The starting design was a 69-residue minibinder modelled against a metallopeptidase family protein from Bacillota. Nothing was tested at the bench, so all structures and all effects on binding are computed predictions.

Target sequence: MMLSIERVNQLLDEAVEDYPPQLLRQLTGGIVLLEDTVPDPDAGAEVYVLGEYCWDGLGRYIRLYYGSFAAVLSQEPEEVWAEELRRTLRHELTHHVEGLAGERSLERRDARQLEAFRSAGAYPPGGAGEEA

Starting binder: DAERFRSFAFVFRVNGELQYVTVSEREYREIIASPAPEAFAERLRERRGEEDEEELLELARRRGLLEPQ

Predicted complex (target, then binder):
């Protein structure tokens, strides 16, 4: 069955409500359902982008692509649409959680690595790191 | 500084029948790098259980982003 974008947005809102607000606090750009269908033009097979987690100068945000879901799920019952939306949302939220946790861990690790490096009197590693 | 992570639907055939699997970007790259992409995609689809938000919440608790339950 083909769900309207309005119905899919309702299903998405329901899926989002299952998550505690503390998890979503730093998702400053929110979660947006866009009408676009986003195929991968480089694929030798039929592939669609369902969603993205982005962390850039605009903040942290999730985009989901209604047209891509429709291209894949148009013959599926509504329950399958809800399941796939929830799966995609969880996938992108996992990146959000890992990014937040990694940011904090990298700060501590890099401080220790820089101290060890300076004590050895050698060259800095030039790696991915920051200091608080 | 900018990071972007995408999720994909990979559409493929098994015994002439169309199937799909939802995959991460890493999984997508593994499928297309496989000598047998459709068979690899089928195995991923068969191994997928029902998604459970509780696994994500446990990860967040372990990482200190939520209070323990």
């Amino acid at each position: 069955m083909m769900l309207s974008i309005e119905r899919v947005n309702q299903l998405l809102d329901e899926a989002v409500e299952d998550y505690p607000p503390q998890l979503l606090r730093q998702l400053t750009g929110g979660i947006v359902l866009l009408e676009d269908t986003v195929p991968d033009p480089d694929a030798g097979a039929e592939v669609y982008v369902l969603g993205e987690y982005c962390w850039d100068g605009l903040g942290r945000y999730i985009r989901l692509y209604y047209g891509s879901f429709a291209a894949v799920l148009s013959q599926e019952p509504e329950e399958v649409w809800a399941e796939e939306l929830r799966r995609t949302l969880r996938h992108e939220l996992t990146h959000h959680v890992e990014g937040l946790a990694g940011e904090r861990s990298l700060e501590r690790r890099d401080a220790r690595q820089l101290e060890a490096f300076r004590s050895a009197g050698a060259y800095p590693p030039g790696g991915a790191g920051e200091e608080a | 500084d900018a990071e972007r992570f995408r999720s994909f639907a990979f559409v493929f055939r098994v015994n002439g029948e169309l199937q799909y699997v939802t995959v991460s970007e890493r999984e997508y790259r593994e499928i297309i790098a496989s000598p047998a992409p459709e068979a690899f995609a089928e195995r991923l689809r068969e191994r997928r259980g029902e998604e459970d938000e509780e696994e994500l919440l446990e990860l967040a608790r372990r990482r200190g982003l939520l209070e323990p339950q």

The binder's first strand paired backbone to backbone with the target's strand from Glu46 to Trp55. On the second strand, binder Tyr20 and Thr22 hydrogen-bonded to target Glu84, while on the third helix, binder Leu56, Leu59 and Ala60 gathered around target Val97. Each round made substitutions in the best binder so far, called the parent, and was judged against it.

The first round changed Leu59 to Arg, where the leucine had rested on target Val97. Predicted binding was essentially unaltered. The arginine only grazed target Thr94 and Glu98, suggesting that this position contributed little with either side chain.

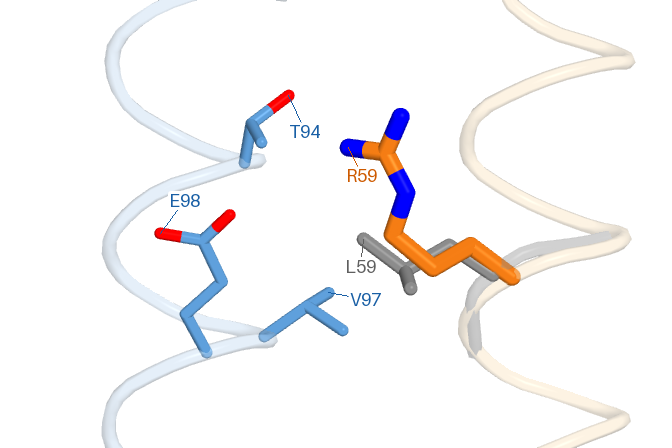
Leu59 to Arg beside target Thr94, Val97 and Glu98, with the old side chain gray, the new one orange and target residues blue. These views use one predicted model apiece and draw its polar contacts as dashes; only those that persist from model to model count as bonds in the text.

Next came Phe10 to Trp with Asp52 to His. The first-strand phenylalanine had lain against target Ala45 and Val47, and the loop aspartate had brushed target Arg90. The predicted affinity went down. Trp10 kept only Val47, and His52 still scarcely reached Arg90. The larger ring may have fitted less well, though neither substitution was tried alone.

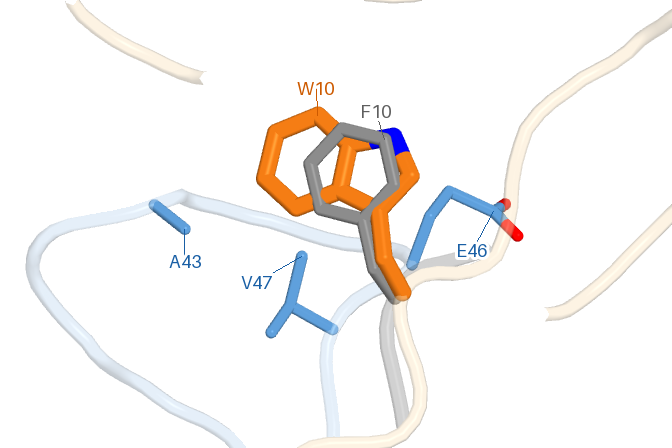
Phe10 to Trp near target Ala43, Glu46 and Val47, with the old binder laid onto the new pose.

Round three combined Phe5 to Ile and Ala9 to Leu. Both sat in the paired strand, Phe5 against target Tyr53 and His95, and Ala9 against target Leu50 and Val72. The complex was predicted to form far less readily, and the binder could not be placed reliably. Losing the ring, crowding the alanine's niche, or both could have been responsible.

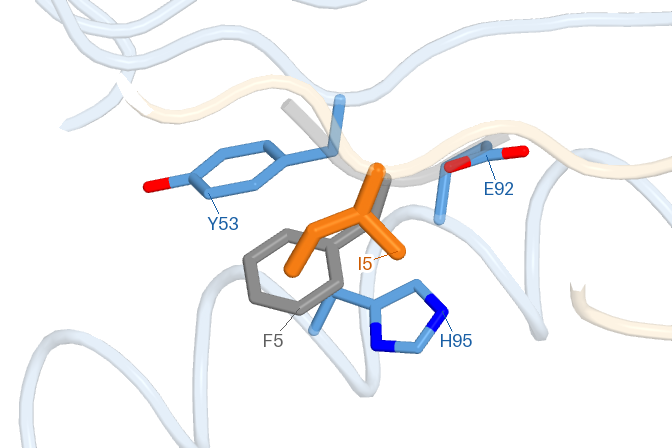
Phe5 to Ile near target Tyr53, Glu92 and His95.

Thr22 to Leu replaced a hydroxyl that bonded to target Glu84. In the prediction, this appeared to hurt binding. The variant's pose was uncertain, but leucine may have been too bulky and nonpolar for a spot beside a carboxylate.

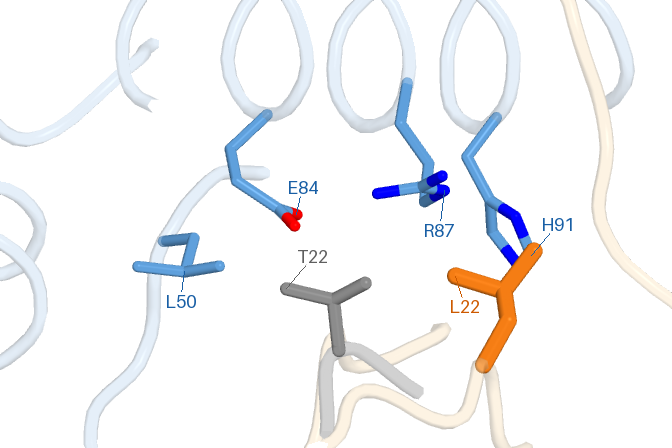
Thr22 to Leu near target Leu50, Glu84, Arg87 and His91, with the variant laid onto the earlier pose.

Round five changed Tyr20 to Val. The tyrosine had covered target Val72, Leu73 and Glu84 as well as hydrogen-bonding to that glutamate. The binder's modelled hold loosened. Valine still touched Val72 and Glu84 but lost Leu73 and the hydrogen bond, and binder Val11 came unpaired from target Glu46. The tyrosine's reach and polar tip probably both helped seat the sheet.

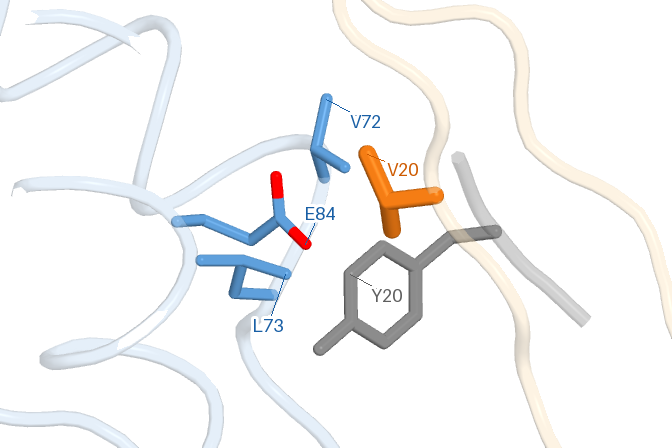
Tyr20 to Val near target Val72, Leu73 and Glu84, with the old binder laid onto the new pose.

Phe8 to Tyr was then paired with Asp52 to Trp. Phe8 had lain across target Val47 and Val49, while Asp52 had skimmed target Arg90. Predicted binding stayed about the same. Tyr8 kept both valines and Trp52 settled against target Arg87 and Arg90, but binder Glu51 lost its salt bridge to Arg90 and binder Thr22 its bond to target Glu84. Gains and losses may have cancelled.

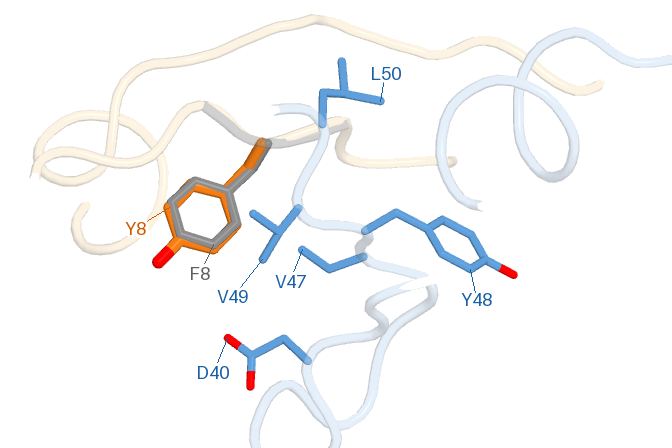
Phe8 to Tyr near target Asp40, Val47, Tyr48, Val49 and Leu50.

Round seven made Tyr20 to Ala and Tyr28 to Glu. Tyr20 had spanned target Val72, Leu73 and Glu84, and Tyr28, in the first helix, had touched target Val47 and hydrogen-bonded to target Asp40. Computed affinity fell sharply, leaving no dependable pose. Alanine presumably gave up the ring's packing, while glutamate could have repelled Asp40.

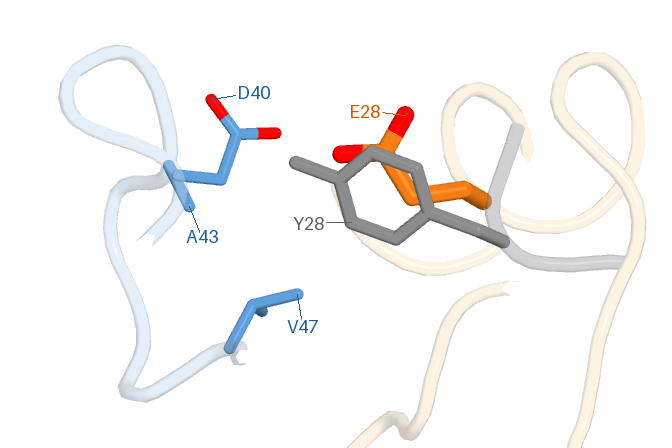
Tyr28 to Glu near target Asp40, Ala43 and Val47, with the variant laid onto the earlier pose.

Arg4 to Glu came with Glu55 to Val. Arg4 had met target Cys54 and formed a salt bridge with target Glu52, though it also lay near target Arg63; Glu55 had no stable partner. The modelled complex formed less readily. Glu4 now faced the like charge of Glu52, the pose shifted, and binder Glu3 lost its backbone bond to target Trp55. Since Val55 also made no lasting contact, charge reversal was the likelier cause.

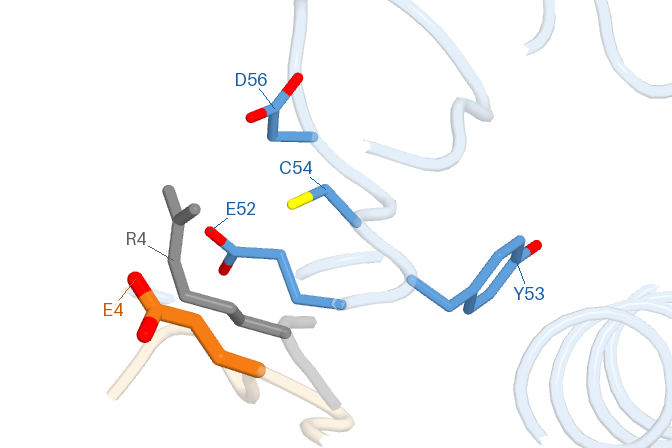
Arg4 to Glu near target Glu52, Tyr53, Cys54 and Asp56.

Round nine joined Phe5 to His with Asp52 to Tyr, replacing the ring against target Tyr53 and His95 and the acid at the edge of target Arg90. The pair seemed to weaken predicted binding. His5 kept its backbone bond to Tyr53 but packed only on His95. Tyr52 reached target Arg90 and Leu106, and binder Glu51 let go of Arg90. These contacts did not single out a cause.

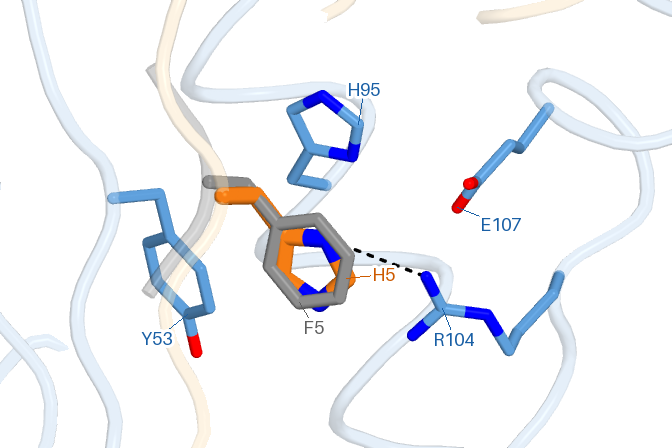
Phe5 to His near target Tyr53, His95, Arg104 and Glu107, with the old binder laid onto the new pose.

Ser7 to Phe altered the middle of the paired strand, where the serine had made backbone bonds with target Leu50 and Gly51 and bonded to target Glu92 through both backbone and side chain. The predicted hold tightened greatly, and this variant became the parent. Phe7 kept the backbone bonds and laid its ring against target Arg87, Thr88 and His91. Filling that space against the helix was apparently worth much more than the hydroxyl's bond.

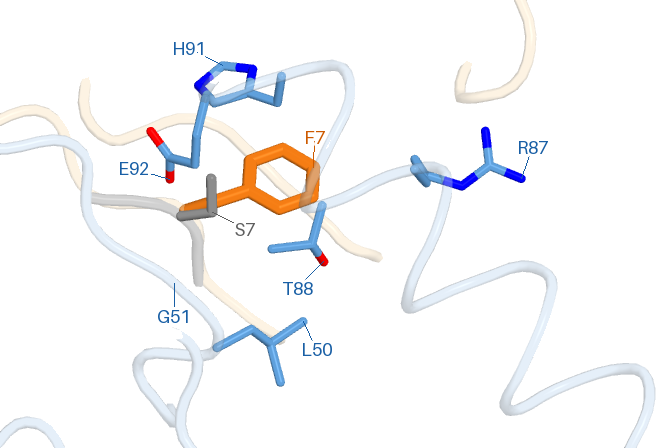
Ser7 to Phe among target Leu50, Gly51, Arg87, Thr88, His91 and Glu92.

Round eleven made Tyr28 to Arg and Glu51 to Ile. Tyr28 had contacted target Asp40 and Val47, and in this parent the loop residue Glu51 hardly met target Arg90. Predicted binding was enhanced, and both substitutions were carried forward. Arg28 formed a salt bridge with Asp40, while Ile51 nestled against target Glu83, Arg86, Arg87 and Arg90, whose side chains offer hydrocarbon stems despite their charged tips. Either substitution could have supplied the gain.

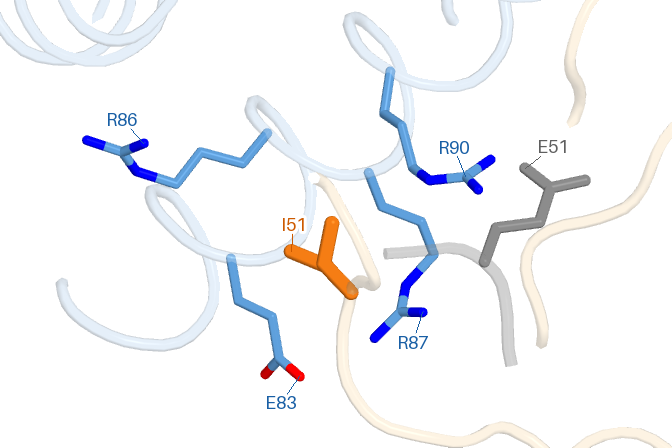
Glu51 to Ile near target Glu83, Arg86, Arg87 and Arg90, with the old binder laid onto the new pose.

Phe7 to Gly was combined with Glu27 to Gln. Phe7 had pressed on target Arg87, Thr88 and His91, and Glu27, in the first helix, had sat near the like charge of target Asp110. The predicted affinity dropped steeply. Gly7 retained only backbone bonds, and Gln27 found no regular partner. The emptied space at position 7 probably outweighed any relief from repulsion.

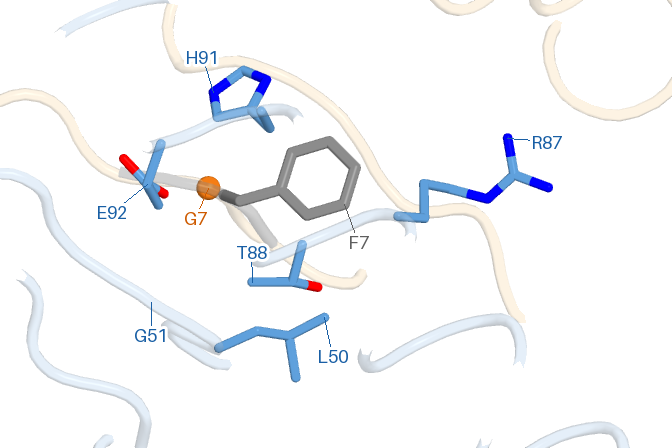
Phe7 to Gly among target Leu50, Gly51, Arg87, Thr88, His91 and Glu92.

Ala60 to Lys replaced a methyl group touching target Val97. The complex was predicted to form about as readily. Lys60 made no consistent contact and the pose shifted, with binder Arg6 and Arg28 gaining salt bridges to target Asp40 and Asp42, respectively, while some packing was lost elsewhere. The exchange seemed roughly even.

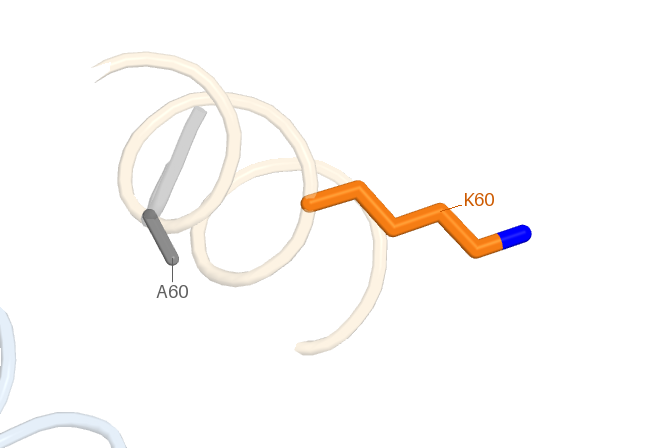
Ala60 to Lys, with the old binder laid onto the new pose and no target residue near enough to draw.

Round fourteen paired Phe5 to His with Arg63 to Ala. Phe5 now touched target Arg104 as well as Tyr53 and His95, and binder Arg63, on the third helix, lay on target Ala101 with a salt bridge to target Glu103. The pair looked neutral for predicted binding. His5 kept Tyr53 and His95, and Ala63 kept Ala101, so the Arg104 contact and the salt bridge appeared dispensable.

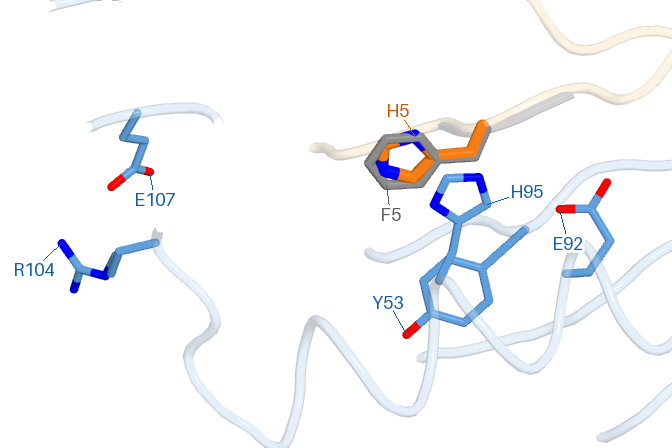
Phe5 to His near target Tyr53, Glu92, His95, Arg104 and Glu107.

Phe7 to Ser then accompanied Leu66 to Phe. Phe7 had occupied the space by target Arg87, Thr88 and His91, and Leu66, in the end loop, had rested on target Pro20 and Gln22. The modelled hold loosened greatly. Ser7 bonded to target Glu92 but lost the ring's packing, whereas Phe66 kept the leucine's partners. This mirrored round ten and pointed to position 7.

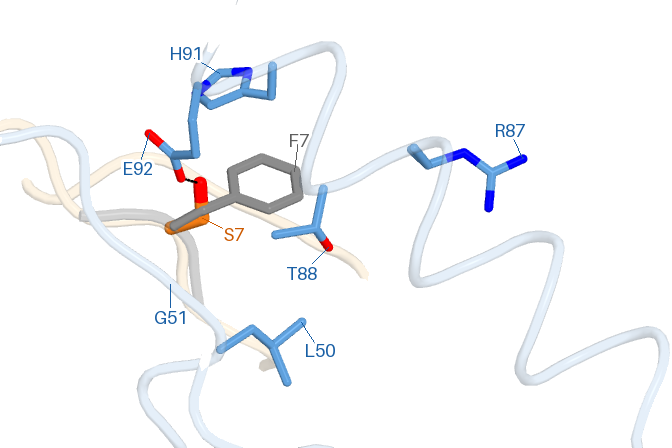
Phe7 to Ser among target Leu50, Gly51, Arg87, Thr88, His91 and Glu92.

Round sixteen changed Thr22 to Ser, where threonine touched target Leu50 and bonded to target Glu84. Predicted binding was little changed. Serine lost Leu50 but kept the bond. Set beside the leucine result, this suggested that a small polar residue sufficed, although the bond itself had lapsed without net cost in rounds six and fourteen.

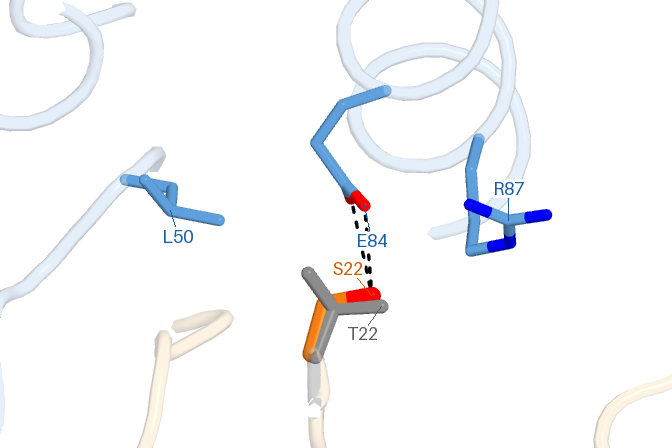
Thr22 to Ser near target Leu50, Glu84 and Arg87.

Phe5 to His was next made alone, replacing the ring that met target Tyr53, His95 and Arg104. Computed affinity stayed level. Histidine again kept Tyr53 and His95, so a smaller, more polar ring seemed adequate. That cast suspicion on Tyr52 in round nine, though the parent had differed then.

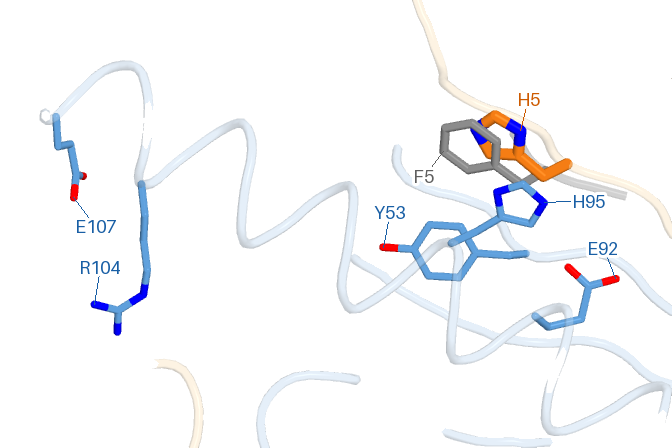
Phe5 to His on its own, near target Tyr53, Glu92, His95, Arg104 and Glu107.

Phe7 to His changed the ring lying against target Arg87, Thr88 and His91. The modelled complex formed less readily. Histidine touched the same residues and added a hydrogen bond to Thr88, while binder Arg48 and Gly49 lost contact with Arg87. The site likely preferred a larger, nonpolar ring to an extra polar bond.

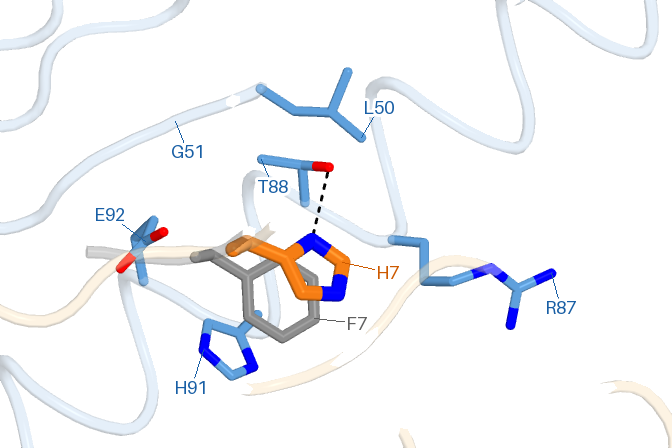
Phe7 to His among target Leu50, Gly51, Arg87, Thr88, His91 and Glu92.

Phe5 to Tyr added a hydroxyl to the ring beside target Tyr53, His95 and Arg104. It appeared to make little difference to predicted binding. Tyr5 kept Tyr53 and His95 but not Arg104, which bonded instead to the backbone of binder Gly64. A flat ring of several kinds seemed to serve here.

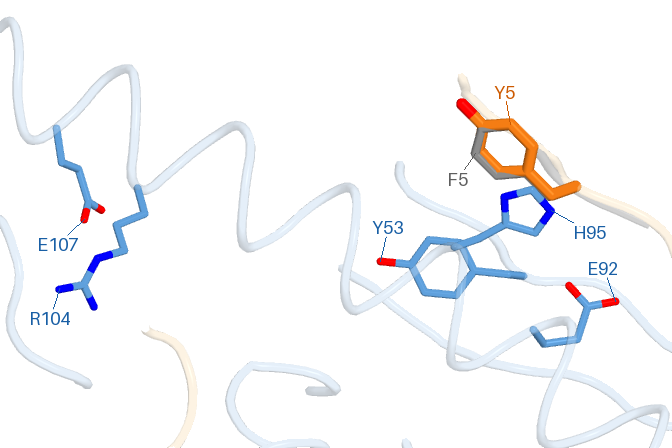
Phe5 to Tyr near target Tyr53, Glu92, His95, Arg104 and Glu107.

The best design overall came from round eleven and carried Ser7 to Phe, Tyr28 to Arg and Glu51 to Ile. It was predicted to bind far better than the start, with a confidently modelled interface.

Final binder: DAERFRFFAFVFRVNGELQYVTVSERERREIIASPAPEAFAERLRERRGEIDEEELLELARRRGLLEPQ

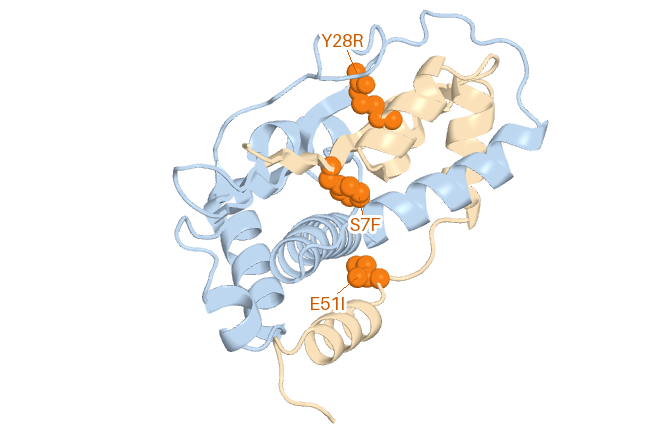
The whole final complex, with the target pale blue, the binder pale orange and the side chains that differ from the start as orange spheres.

For this target, the predictions favored a strand paired along target Glu46 to Trp55, with phenylalanine at binder position 7 against target Arg87, Thr88 and His91. They also favored tyrosine at binder position 20, a small hydroxyl-bearing residue at 22, and a ring at 5, where Phe, His and Tyr all served. Evidence from paired substitutions supported arginine at 4 and 28, facing target Glu52 and Asp40, and isoleucine at 51 against the stems of the helix's charged residues. Binder positions 59, 60 and 63 tolerated the changes tried. The predictions argued against a small or polar residue at 7, shrinking Tyr20, leucine at 22 and, less certainly, acids at 4 or 28 and the combination of Ile5 with Leu9.